Target, a YugN family protein from Sporosarcina (possibly a single domain of it): MDFINTGLEDISVTFPIAKEVAAKYDLVLAGQWDYERVTFDKKYTVAEGIYYLRVYAITPGGDIGSNDAVLEFITPQLGKHYYPHGVEYGEDEFYPPFVVNDCKKTIAAFVKDLQAVNLK

Starting antibody Fv: VH: QVQLQQSGPEVVKPGASVKMSCKASGYSITEVAMHWVRQKPGQGLDWIGYIDLKNALIDYDEKFKGKATLTSDTSTSTAYMELSSLRSEDTAVYYCARDGDYDPDELGFFYWGQGTLVTVSS VL: DIVMTQSPDSLAVSLGERVTMNCKSSQSLFLSRYNKNALAWYQQKPGQSPKLLIYWASTRASGVPDRFSGSGSGTDFTLTISSVQAEDVAVYYCQQLQLPLTFGGGTKLEIK

Binder residues are marked HC (heavy chain) or LC (light chain) and numbered sequentially along each chain; unmarked residues belong to the target. The site combines a strand surface, including Gly31, Lys43, Tyr52 and Arg54, with loops bearing Trp33, Tyr83 and Pro84. At the start, CDR-H2 lies against the strands, while both chains surround Tyr83. All structures and binding outcomes here are computed, not measured.

We begin with HC p.Leu53His/p.Tyr102Asn. HC Leu53 in CDR-H2 grazes Gln32 and Trp33, while HC Tyr102 in CDR-H3 rests on Pro84 and hydrogen-bonds through its backbone to His85. The variant is predicted to bind more weakly than the starting design, which stays as the working design. The histidine only brushes Gln32, the asparagine finds no lasting contact, and HC Asn55 loses its bond to the His85 backbone. Removing the ring from Pro84 may be costly, but the edits are not separated.

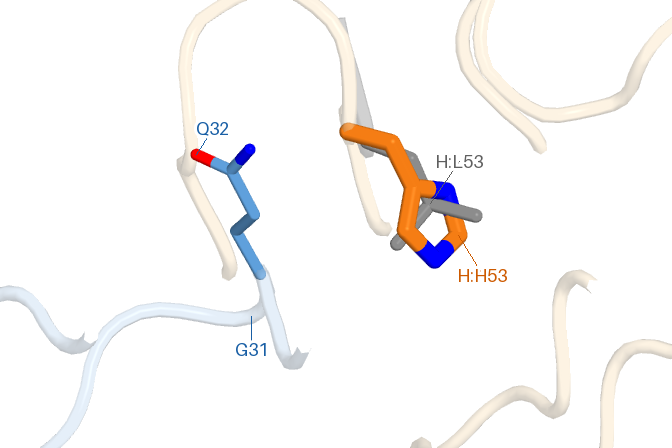
HC p.Leu53His near Gly31 and Gln32, with the old side chain gray, the new one orange and target residues blue. Each close-up shows one of several predicted models, with close polar atoms joined by dashes; the description keeps to bonds found in a majority of the models.

Next, HC p.Leu53His is paired with LC p.Leu99Ile, where the CDR-L3 leucine lies against Tyr83. Predicted binding improves, and both edits are carried forward. The isoleucine reaches Ile50 as well as Tyr83, the histidine stays peripheral, and HC Asn55 settles against Gly86. Either edit could be responsible, but the histidine's presence in both variants points to HC p.Tyr102Asn as the earlier liability.

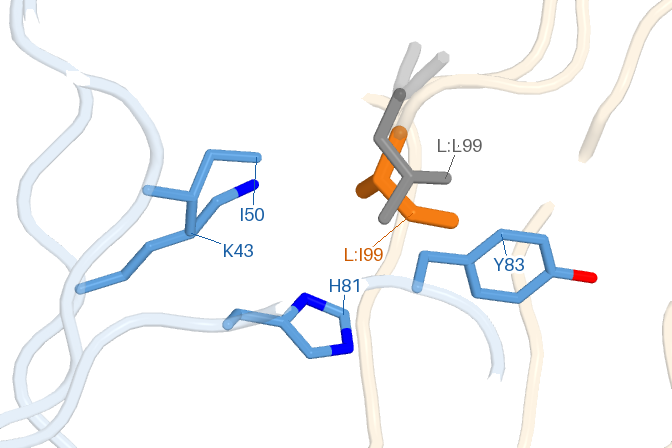
LC p.Leu99Ile with Ile50, His81 and Tyr83.

HC p.Leu57Thr/p.Tyr102Glu changes the leucine that nestles among Tyr52, Arg54, His81 and Val87, along with the tyrosine on Pro84. The pair is a large predicted loss for binding. No reliable pose emerges, so there are no new contacts to read. Both edits trade nonpolar surface for polar groups, plausibly weakening packing at both places.

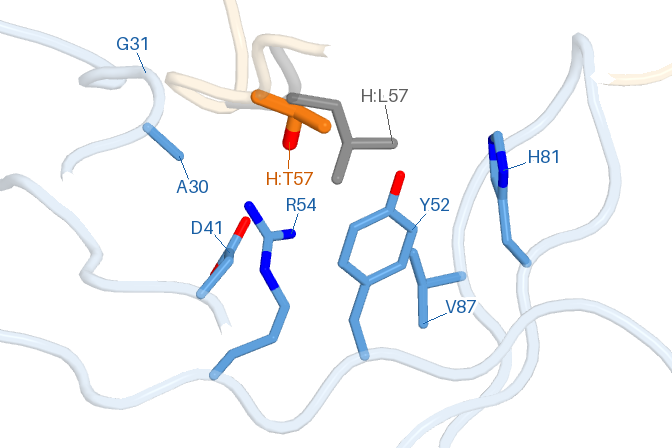
HC p.Leu57Thr overlaid on the working design's pose, with Tyr52, Arg54, His81 and Val87.

LC p.Leu97Asn replaces a CDR-L3 leucine that only skims Tyr83. The variant is predicted to bind tighter and becomes the working design. The asparagine is just as marginal, while HC Leu107 leaves Tyr83 and LC Tyr34 loses its hold on His85. These contacts do not explain the gain.

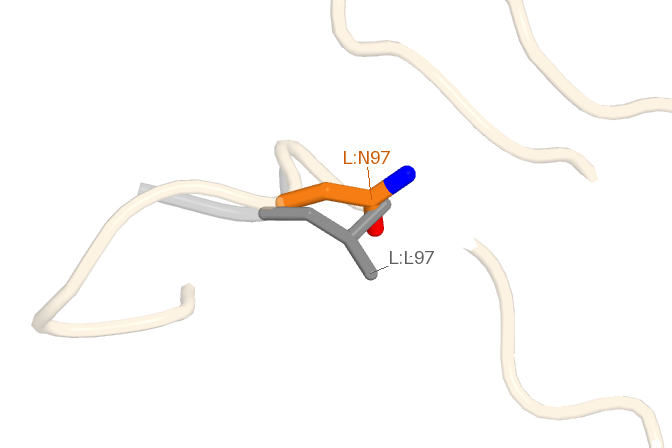
LC p.Leu97Asn, with no target residue near enough to be drawn.

Consider HC p.Asn55Asp. This CDR-H2 asparagine hydrogen-bonds to the His85 backbone, sits against Gly86, and bonds to Arg54 through its own backbone. Modelled binding is reduced, and the edit is dropped. Aspartate retains only the Arg54 bond, although HC Lys54 picks up the His85 backbone. The likely reason is that an amide can donate a hydrogen bond to a backbone carbonyl and a carboxylate cannot.

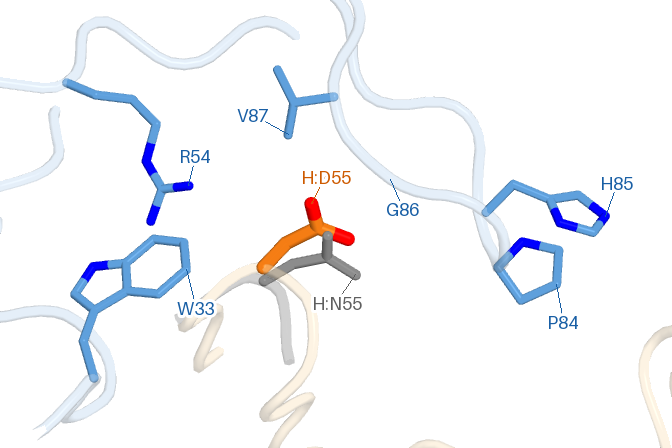
HC p.Asn55Asp with Arg54, His85, Gly86 and Val87.

HC p.Asp59Ser alters the CDR-H2 aspartate that lies against Lys43 and forms a salt bridge with it. This is a large predicted loss, and the complex can no longer be modelled with confidence. Serine is shorter and uncharged, so this lone edit suggests that the charge pair helps anchor the binder.

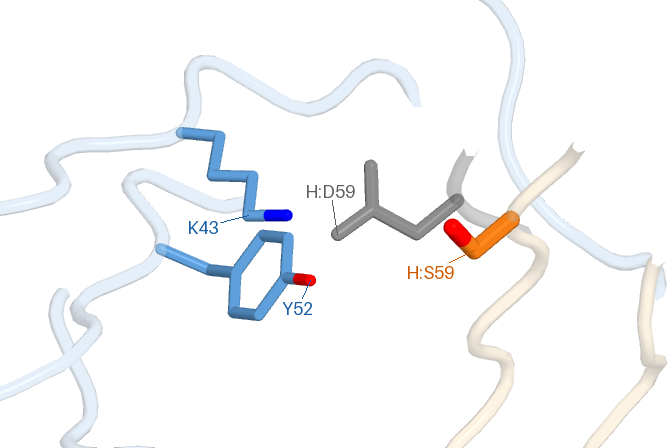
HC p.Asp59Ser with Lys43 and Tyr52.

HC p.Asn55Tyr returns to the asparagine linking Arg54, His85 and Gly86. The variant is expected to bind far more weakly than the working design. The ring lies on His85 and Gly86, and some packing appears elsewhere, but the bond to the His85 backbone is gone. HC Ala56 also loses its packing on Gly31 and Trp33, and HC Leu57 on Arg54. Both replacements thus forfeit the same hydrogen bond, and tyrosine's bulk probably displaces its neighbours as well.

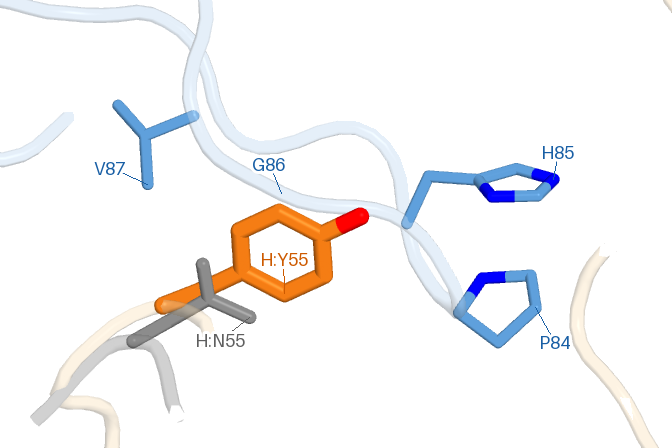
HC p.Asn55Tyr with Pro84, His85, Gly86 and Val87.

HC p.Ile51Tyr is combined with LC p.Leu101Phe, in CDR-H2 and CDR-L3 respectively. Neither old residue has a persistent target contact in the working design. Computed binding improves, and both edits are kept. The tyrosine covers Gly31 and hydrogen-bonds to the Gln32 backbone, while the phenylalanine meets Tyr83. Each larger ring seems to span a gap, though we cannot apportion the credit.

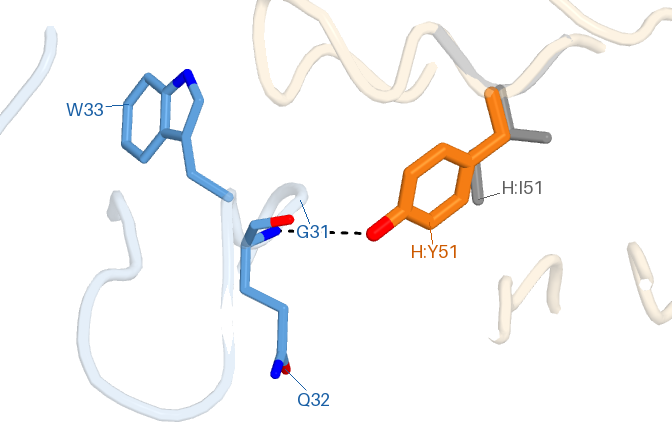
HC p.Ile51Tyr with Gly31, Gln32 and Trp33.

HC p.Ala56Ile enlarges a CDR-H2 alanine that fits against Gly31 and Trp33, its backbone bonding to Arg54 and to the Gly31 backbone. The edit is a predicted loss and is set aside. Isoleucine adds contact with Gln32, but the Gly31 backbone bond disappears, as does the bond from HC Tyr51 to Gln32. A branched side chain probably holds the backbones too far apart.

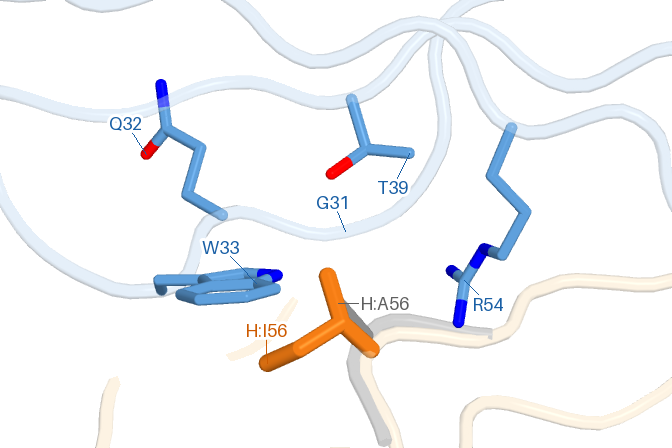
HC p.Ala56Ile with Gly31, Gln32, Trp33 and Arg54.

Now take HC p.Tyr50Ile with LC p.Tyr34Leu. The HC tyrosine, in CDR-H2, presses on Tyr83, while the LC tyrosine, in CDR-L1, lightly touches Tyr83, Pro84 and His85. The variant is predicted to bind far more weakly and yields no trustworthy pose. Aliphatic side chains may be poor substitutes for rings around this loop, but either edit could be at fault.

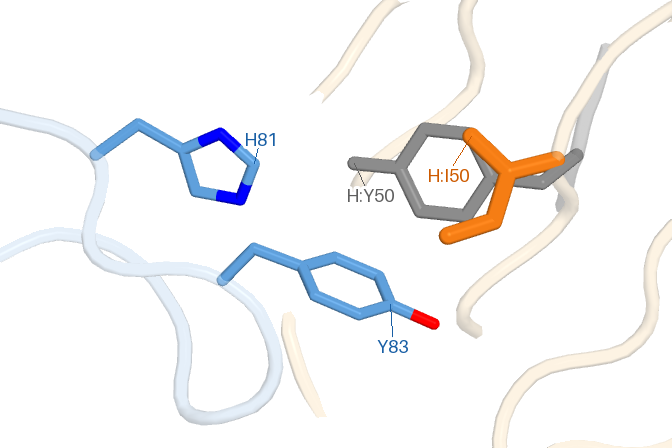
HC p.Tyr50Ile overlaid on the working design's pose, with His81 and Tyr83.

LC p.Ile99Leu reverts the isoleucine that contacts Ile50 and Tyr83. Predicted binding is essentially unchanged, so the working design keeps isoleucine. Leucine holds Tyr83 but not Ile50, and HC Tyr102 comes off His85. The Ile50 contact therefore looks dispensable. HC p.Leu53His may have supplied the earlier gain, although the background has since changed.

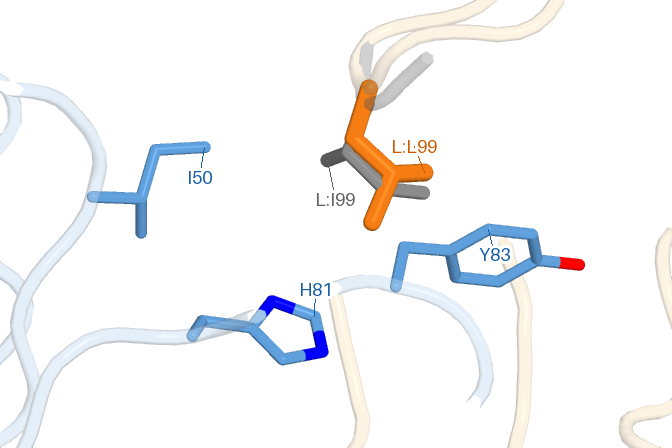
LC p.Ile99Leu with Ile50, His81 and Tyr83.

The same LC p.Ile99Leu is then joined by HC p.Lys54Arg, at a CDR-H2 lysine that just reaches Trp33. The pair is about neutral for modelled binding and is not adopted. Arginine brushes Trp33 and His85, and leucine again lies on Tyr83. Swapping positive residues at the rim apparently matters little.

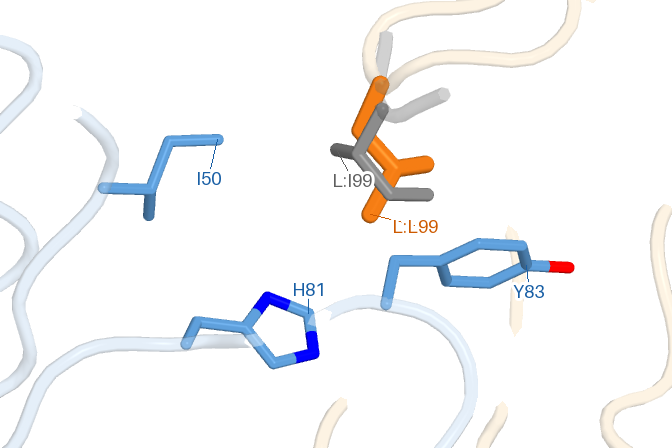
LC p.Ile99Leu, from the paired variant, with Ile50, His81 and Tyr83.

HC p.Asp99Tyr replaces the CDR-H3 aspartate that hydrogen-bonds to Tyr83. The variant is expected to bind far more weakly. The ring contacts Tyr83 and Pro84 without making that bond. HC Pro104 gains His85, but packing is lost between HC Asn55 and Gly86, HC Asp59 and Lys43, and HC Tyr102 and Pro84. The Tyr83 hydroxyl probably needs a compact acceptor here.

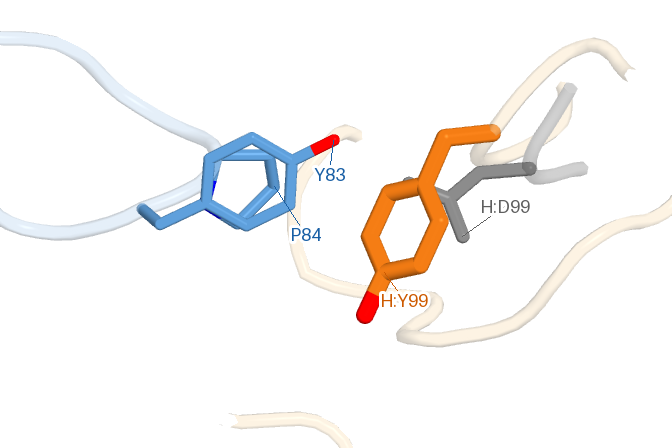
HC p.Asp99Tyr with Tyr83 and Pro84.

HC p.Leu57Val/p.Ile58Glu changes the leucine among Tyr52, Arg54, His81 and Val87, and the adjacent isoleucine on Ala30 and Gly31. Predicted binding is greatly reduced. Valine reaches only Tyr52 and His81, and glutamate makes only glancing contacts. HC Ala56 loses Gly31 and HC Asp59 its packing on Lys43, despite a salt bridge gained between LC Arg33 and Glu88. Together the edits seem to loosen CDR-H2 from the strands.

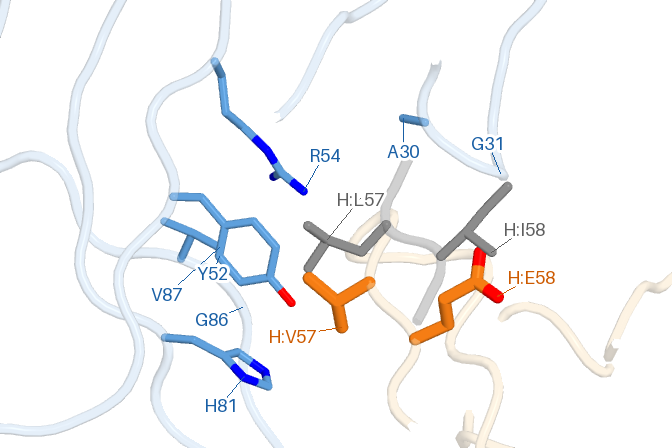
HC p.Leu57Val/p.Ile58Glu with Ala30, Gly31, Tyr52, Arg54, His81 and Val87.

In HC p.Asp52Tyr/p.Asp105Glu, the first aspartate, in CDR-H2, sits at the edge of Pro84, and the second, in CDR-H3, touches and hydrogen-bonds to His85. The pair is a predicted loss and is not kept. Both new residues reproduce the old contacts, while HC Tyr102 exchanges packing on His85 for a hydrogen bond to Tyr83. The contacts offer no clear cause.

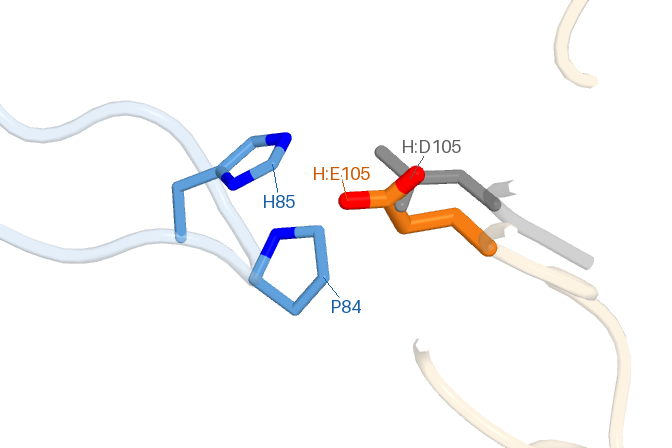
HC p.Asp105Glu with Pro84 and His85.

HC p.Asp99Leu revisits the aspartate bonded to Tyr83. The variant is predicted to bind far more weakly. Leucine lies against Tyr83 and Pro84, but HC Tyr50 loses Tyr83, HC Asn55 loses Gly86 and HC Tyr102 loses His85. Since leucine is close to aspartate in size, the missing polar partner is a better explanation for both replacements than bulk alone.

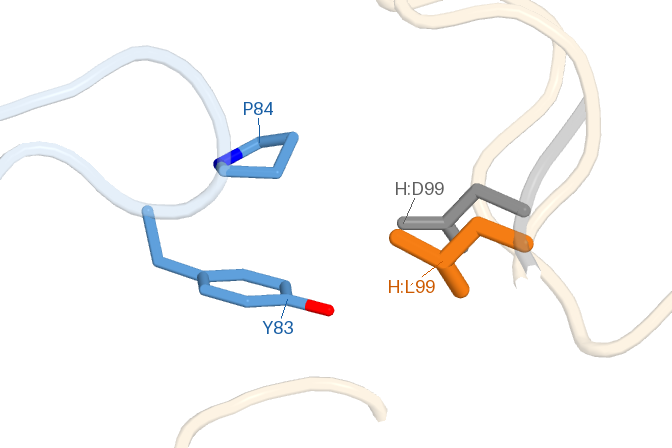
HC p.Asp99Leu with Tyr83 and Pro84.

The best design overall carries HC p.Ile51Tyr/p.Leu53His and LC p.Leu97Asn/p.Leu99Ile/p.Leu101Phe. It is predicted to bind far better than the start, with a confidently modelled interface in which HC His53 now hydrogen-bonds to the Trp33 backbone.

Its sequence: VH: QVQLQQSGPEVVKPGASVKMSCKASGYSITEVAMHWVRQKPGQGLDWIGYYDHKNALIDYDEKFKGKATLTSDTSTSTAYMELSSLRSEDTAVYYCARDGDYDPDELGFFYWGQGTLVTVSS VL: DIVMTQSPDSLAVSLGERVTMNCKSSQSLFLSRYNKNALAWYQQKPGQSPKLLIYWASTRASGVPDRFSGSGSGTDFTLTISSVQAEDVAVYYCQQNQIPFTFGGGTKLEIK

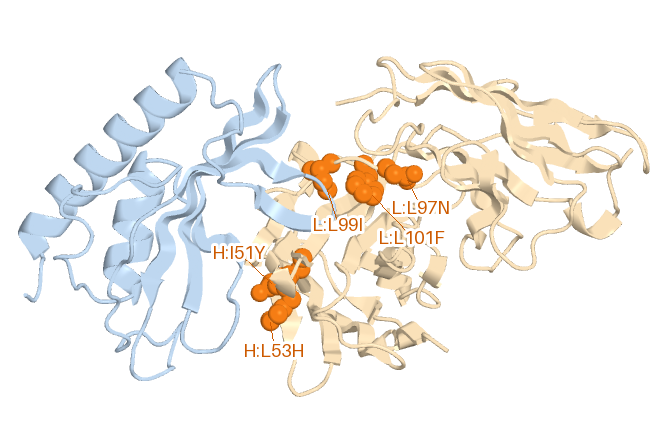
The final complex, target pale blue and binder pale orange, with side chains that differ from the start as orange spheres.

What does this target want? Around Tyr83, the predictions favor a compact acceptor, HC Asp99, alongside HC His35 and the rings of HC Tyr50 and LC Phe101, with leucine or isoleucine at LC 99. Pro84 appears to suit the ring of HC Tyr102. Along CDR-H2, they favor an amide at HC 55 for the His85 backbone, a small residue at HC 56 against Gly31, sizeable nonpolar side chains at HC 57 and 58, and an acid at HC 59 facing Lys43. HC Tyr51 and HC His53 add bonds to the target's backbone, and asparagine is preferred to leucine at LC 97 for unclear reasons. The evidence for HC 50, 51, 53, 57, 58 and 102 and LC 101 comes only from paired edits.

The predictions argue against trading the polar anchors for packing, crowding HC 55 or 56, and shrinking or charging the nonpolar contacts. They leave most promise in extending side chains that fall short of the target while preserving the existing hydrogen bonds.